A phenylalanine, carried on a loop near a valine-bearing strand and a helix with charged side chains, marks the binding site on the target, a Roadblock/LAMTOR2 domain-containing protein from Gammaproteobacteria. The binder is an antibody Fv. All structures and binding effects described here are computed predictions, and none is an experimental observation.

Target sequence: MQLDDLKQKILTIANKEYPGVALIEFEDNKIVSLSEYDIEDVIKALTELQDNAFLINAIRIGTDQTVSFGHLEITAKGRSFLK

Starting design: VH: EVQLVESGGGLVQPGGSLRLSCAASGFTFRLSPMNWVRQAPGKGLEWVGEIAMRFLGSTTHYAESVKGRFTISRDDSKNSLYLQMNSLKTEDTAVYYCARTPQLGNNWGESKPGLDPWGQGTTVTVSS VL: DIVMTQTPLSLSVTPGQPASISCKSSQSLVDQYGYTLLNWVLQKPGQSPQRLIYEVSNRASGVPDRFSGSGSGTDFTLKISRVEAEDVGVYYCMQKYNGTTFGQGTKLEIK

Numbering is sequential along each chain, and binder residues are labelled VH or VL. In the starting model, VH CDR3 lies against target F26, V67 and F69. VH CDR1 and CDR2 meet the helix around target E40, while the VL loops face target R60, T63 and D64. Each variant is compared with its parent, the best design so far.

The first variant combines VH W108->H and VL D31->L. The tryptophan covers target N57 through R60, F69 and G70, with a backbone hydrogen bond to F69, and the aspartate forms a salt bridge with target R60. The pair is predicted to weaken binding. The variant cannot be placed reliably on the target, so its contacts are unknown. Lost aromatic surface or lost charge pairing could contribute, but the two cannot be separated.

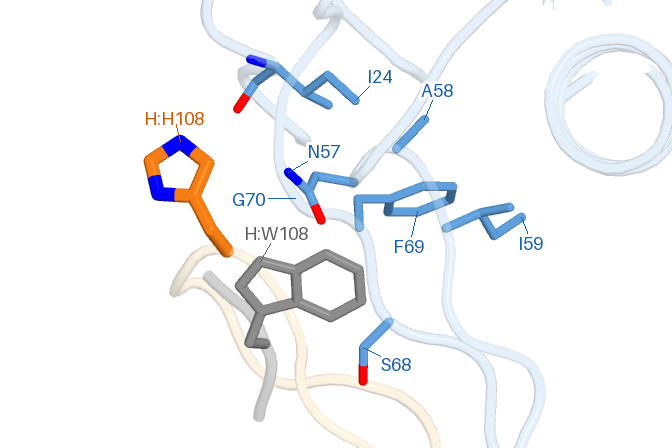
VH W108->H is overlaid on the parent's pose near target I59 and F69, with the old side chain gray, the new one orange and target residues blue. Dashes in these pictures mark polar contacts in a single prediction; only those that persist from model to model count as bonds in the text.

VL Y97->H alters a residue whose backbone hydrogen-bonds to target T63. Predicted affinity is essentially unchanged, and the parent is kept. Histidine preserves the backbone bond and adds a hydrogen bond to the same threonine, which may only repay the cost of displacing water.

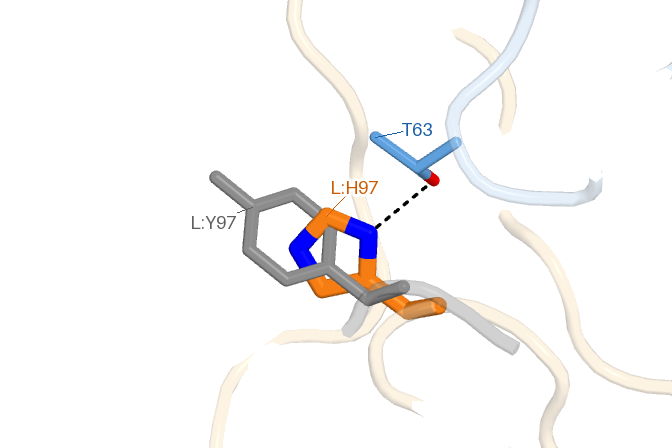
VL Y97->H is shown beside target T63.

In VH CDR1, R30->K replaces an arginine that forms salt bridges with target D38 and E40. The variant is a comparable predicted binder. Lysine only grazes E40, which suggests that a positive charge near this acidic patch may suffice, or that these bridges contribute little.

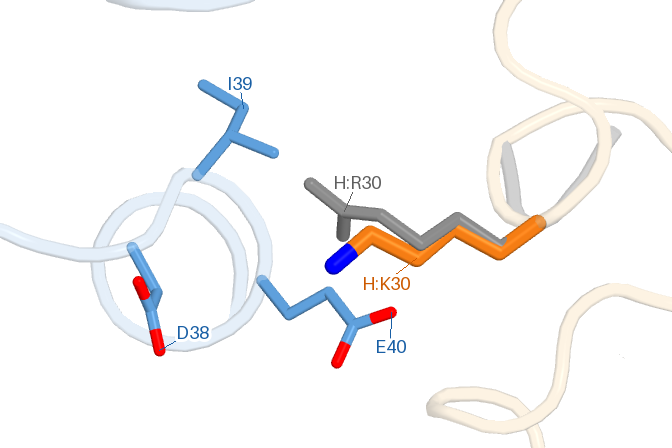
VH R30->K is shown with target D38, I39 and E40.

VL Y97->L returns to the tyrosine whose main chain bonds to target T63. No appreciable change in affinity is expected. Leucine keeps that bond, as histidine does, consistent with a contact that depends little on the side chain.

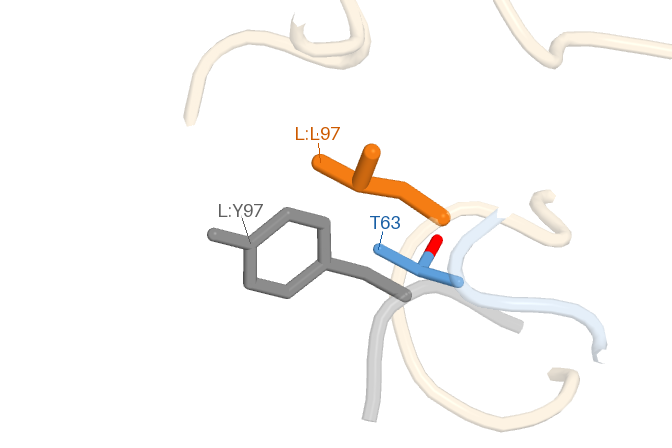
VL Y97->L appears next to target T63.

The next variant pairs VL Q32->L with VL Y97->H. The glutamine is in marginal contact with target I61, and the tyrosine has its backbone bond to target T63. Predicted binding stays level. Leucine finds no stable partner, and histidine again adds its bond to T63. Elsewhere, VH F55 gains target V67 while VH L104 loses target F69, changes that may offset each other.

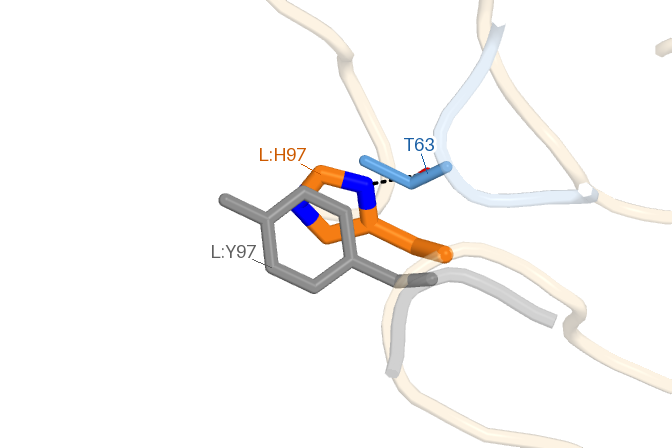
VL Y97->H, one edit of the pair, is shown with target T63.

VL K96->H changes a CDR3 lysine resting against target D64. The edit is predicted to leave binding about the same. Histidine also rests on D64, and VH H61 gains a hydrogen bond to target Q65. The lysine forms no salt bridge in the model, which may explain why its charge is dispensable.

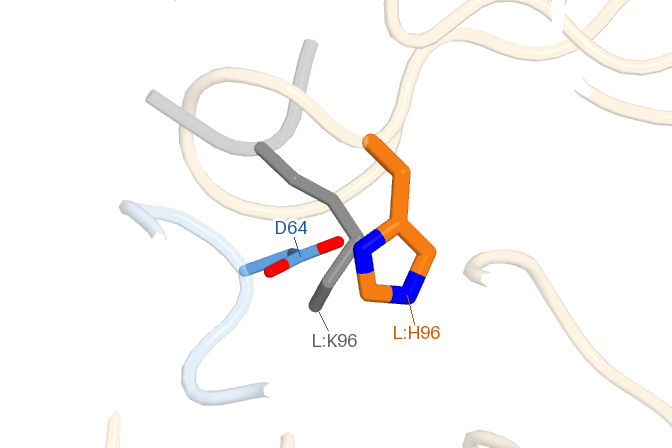
VL K96->H is shown facing target D64.

Two VH CDR2 edits, R54->K and L56->W, replace an arginine paired with target E40 and a leucine touching target I61. Predicted affinity holds steady, so the starting design remains the parent. Lysine makes no lasting contact, tryptophan stays on I61, and VH R30 loses its bridge to target D38. Either these salt bridges matter little or the larger ring compensates for them.

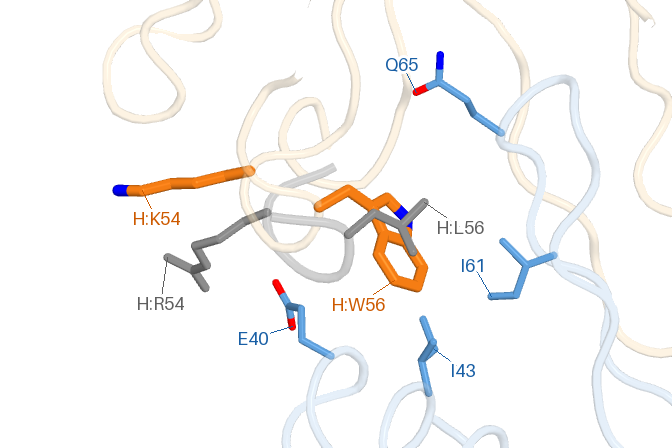
VH R54->K and L56->W are shown with target E40, I43, I61 and Q65.

In VH CDR3, S111->R replaces a serine that only brushes target S68. Predicted affinity increases, and this variant becomes the parent. Arginine forms a salt bridge with target D64, hydrogen-bonds to T66 and lies along S68. Its length and charge probably let it engage polar groups beyond the reach of serine. VH L31 and M53 also gain contact with target E40 and Q65, respectively, while target R60 trades its bridge to VL D31 for a hydrogen bond to VL Y35.

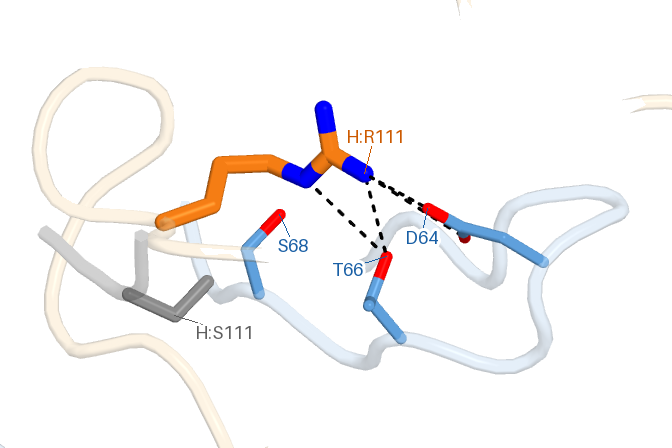
VH S111->R is shown with target D64, T66 and S68.

VH T101->F is then combined with VH R111->S. The threonine lightly contacts target D64 and T66, the residues to which the arginine bonds. This variant is a poorer predicted binder and is set aside. Neither new residue holds a steady contact, VH F55 loses target K44, and target R60 returns to VL D31. Removing the arginine is a likely cause, given its effect alone, although the phenylalanine may also contribute.

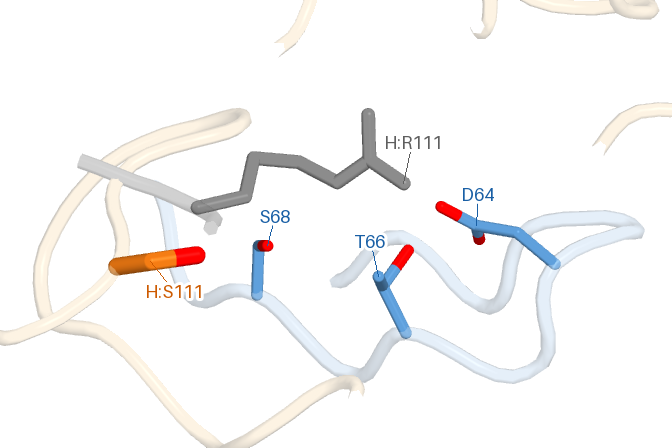
VH R111->S appears beside target D64, T66 and S68.

VH F55->R exchanges a CDR2 ring that sits against target I43, K44 and V67. The edit is expected to reduce affinity. Arginine touches only target E40, without forming a salt bridge, and VH M53 loses target Q65. A charged group probably suits the nonpolar surface of I43 and V67 poorly, and nearby K44 may repel it.

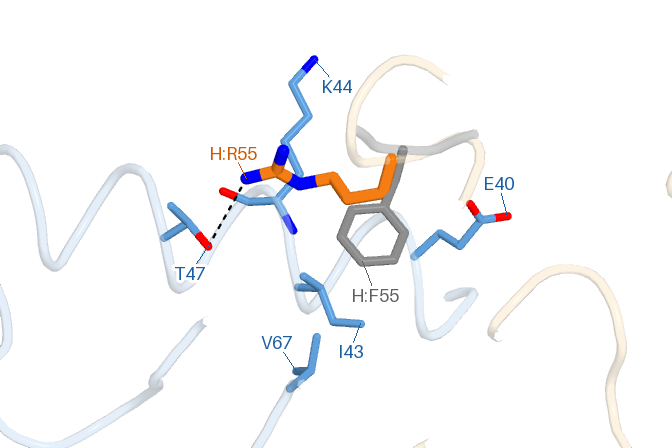
VH F55->R is shown among target E40, I43, K44 and V67.

Within VH CDR3, Q103->N is paired with W108->Q. The glutamine at 103 skims target N29, whereas the tryptophan spreads over target N57, I59, R60 and S68 through G70, with its backbone bond to F69. Together the edits are predicted to strengthen binding, and both are carried forward. VH N103 settles against target T66 and V67 and hydrogen-bonds to the V67 backbone, while VH Q108 has only a glancing contact with target F26. VH L56 and H61 gain target Q65, and VH L31, M53 and F55 give up some packing. The loop appears to take a different hold on the strand, in which the shorter amide satisfies a backbone group, but neither edit can be credited alone.

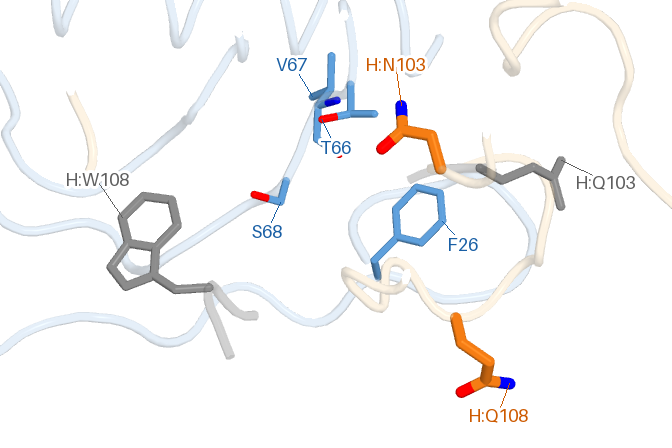
VH Q103->N and W108->Q are shown near target F26, T66, V67 and S68, with the earlier binder overlaid on the new pose.

VL Y35->A removes a CDR1 ring that now scarcely reaches target R60. Predicted affinity is about that of the parent, which is retained. Alanine has no persistent contact, and VH H61 loses its bond to target Q65. Both the ring and that bond seem peripheral.

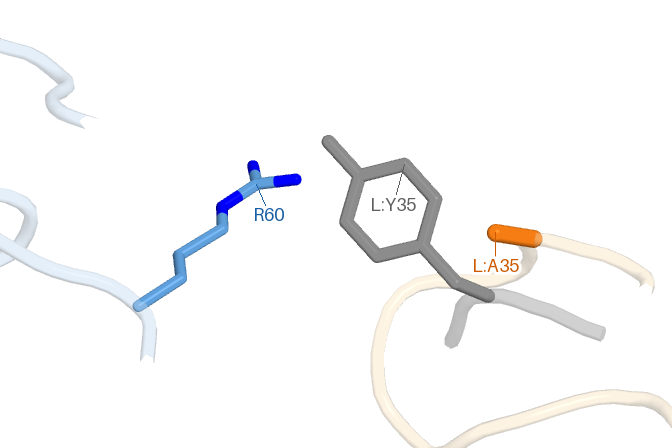
VL Y35->A is shown near target R60.

Another variant carries VH L104->Y and VL Y33->L. The leucine nestles among target F26, V67 and F69, and the tyrosine lies on target R60 and I61, hydrogen-bonding to the I61 backbone. Predicted affinity decreases sharply. The binder shifts, leaving VH Y104 with only F26 and VL L33 with only R60. VH R30, F55 and L56 also lose target D38, V67 and Q65, respectively. Tyrosine may be too bulky and polar for the hydrophobic cluster, and leucine lacks a hydroxyl for hydrogen bonding, so either edit or both could be responsible.

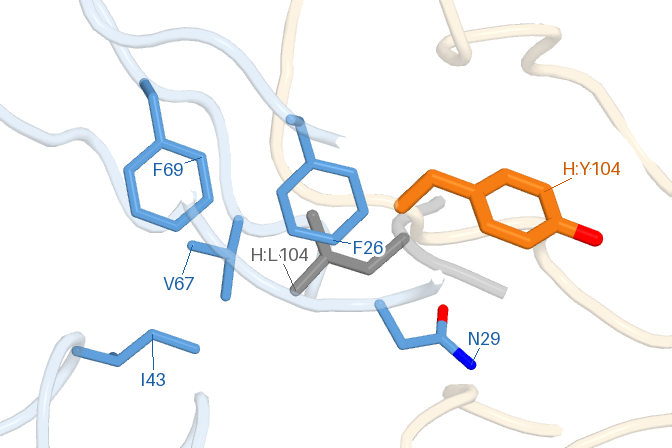
VH L104->Y is shown with target F26, N29, I43, V67 and F69.

VH F55->V revisits the CDR2 phenylalanine, which in this parent contacts target E40, I43 and V67. The result is a better predicted binder and becomes the parent. Valine fits against the helix at target E40, I43 and K44. VH M53 and L56 now reach target V67, and VH A52 takes over target Q65 from VH L56 and H61. A compact nonpolar side chain probably lets the loop sit closer, which neither phenylalanine nor the long, charged arginine would allow.

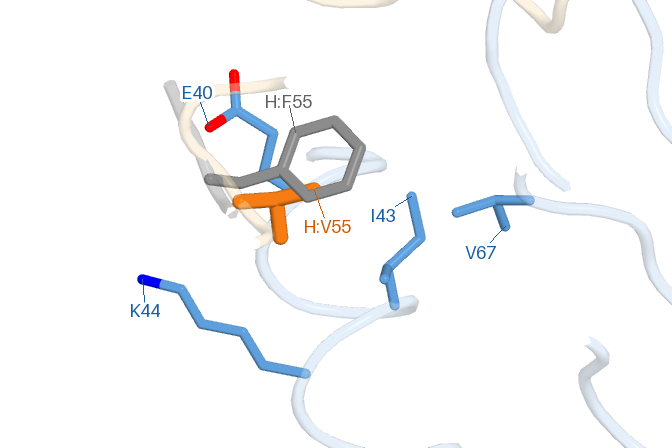
VH F55->V is shown with target E40, I43, K44 and V67.

VH G105->L adds a side chain to a CDR3 glycine in faint contact with target N29. The edit is expected to have little effect on affinity and is not kept. Leucine makes no consistent contact, so it presumably points away from the target. VH N107 gains target E27, while VH L56 loses target V67.

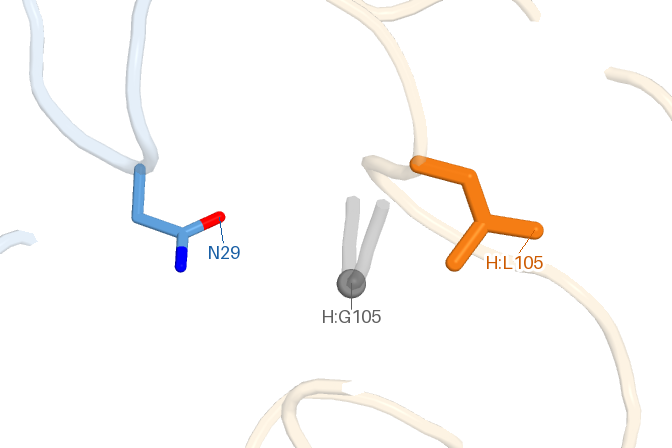
VH G105->L appears near target N29.

VH G109->K and L115->M alter a glycine that just reaches target F26 and a leucine with no stable target contact. Predicted binding is similar to the parent's. Neither replacement engages the target steadily, and VH L56 again loses target V67. These positions probably lie outside the working interface.

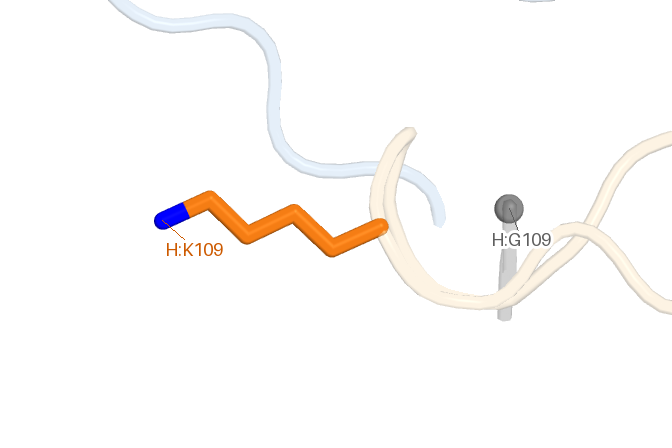
VH G109->K is shown with the earlier binder overlaid on the new pose and no target residue close enough to draw.

The best design overall carries VH F55->V, Q103->N, W108->Q and S111->R, with VL unchanged. It is a far better predicted binder than the starting design, and its interface is modelled with confidence.

Final design: VH: EVQLVESGGGLVQPGGSLRLSCAASGFTFRLSPMNWVRQAPGKGLEWVGEIAMRVLGSTTHYAESVKGRFTISRDDSKNSLYLQMNSLKTEDTAVYYCARTPNLGNNQGERKPGLDPWGQGTTVTVSS VL: DIVMTQTPLSLSVTPGQPASISCKSSQSLVDQYGYTLLNWVLQKPGQSPQRLIYEVSNRASGVPDRFSGSGSGTDFTLKISRVEAEDVGVYYCMQKYNGTTFGQGTKLEIK

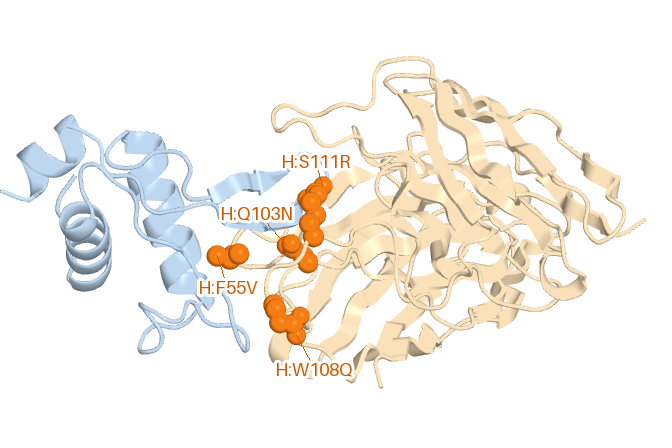
The whole final complex is shown with the target pale blue, the binder pale orange and the side chains that differ from the start as orange spheres.

The predictions favor a binder that holds the target's D64 to F69 segment through both polar and nonpolar contacts. Arginine at VH 111 supplies a long, positive side chain for target D64 and T66. Asparagine at VH 103 offers a short amide to the target V67 backbone, although it is evaluated only together with glutamine at VH 108. Leucine at VH 104 meets target F26, V67 and F69, and tyrosine at VL 33 covers target R60 while bonding to the I61 backbone. Against the helix at target I43, a small hydrophobic residue is preferred at VH 55. Arginines at VH 30 and 54 complement the nearby acidic patch, where lysine is also tolerated.

The predictions disfavor arginine at VH 55, serine at VH 111, the combination of VH H108 with VL L31, and above all the combination of VH Y104 with VL L33. The substitutions tried at VL 32, 35, 96 and 97 and at VH 105, 109 and 115 bring no predicted benefit, even where they add a hydrogen bond.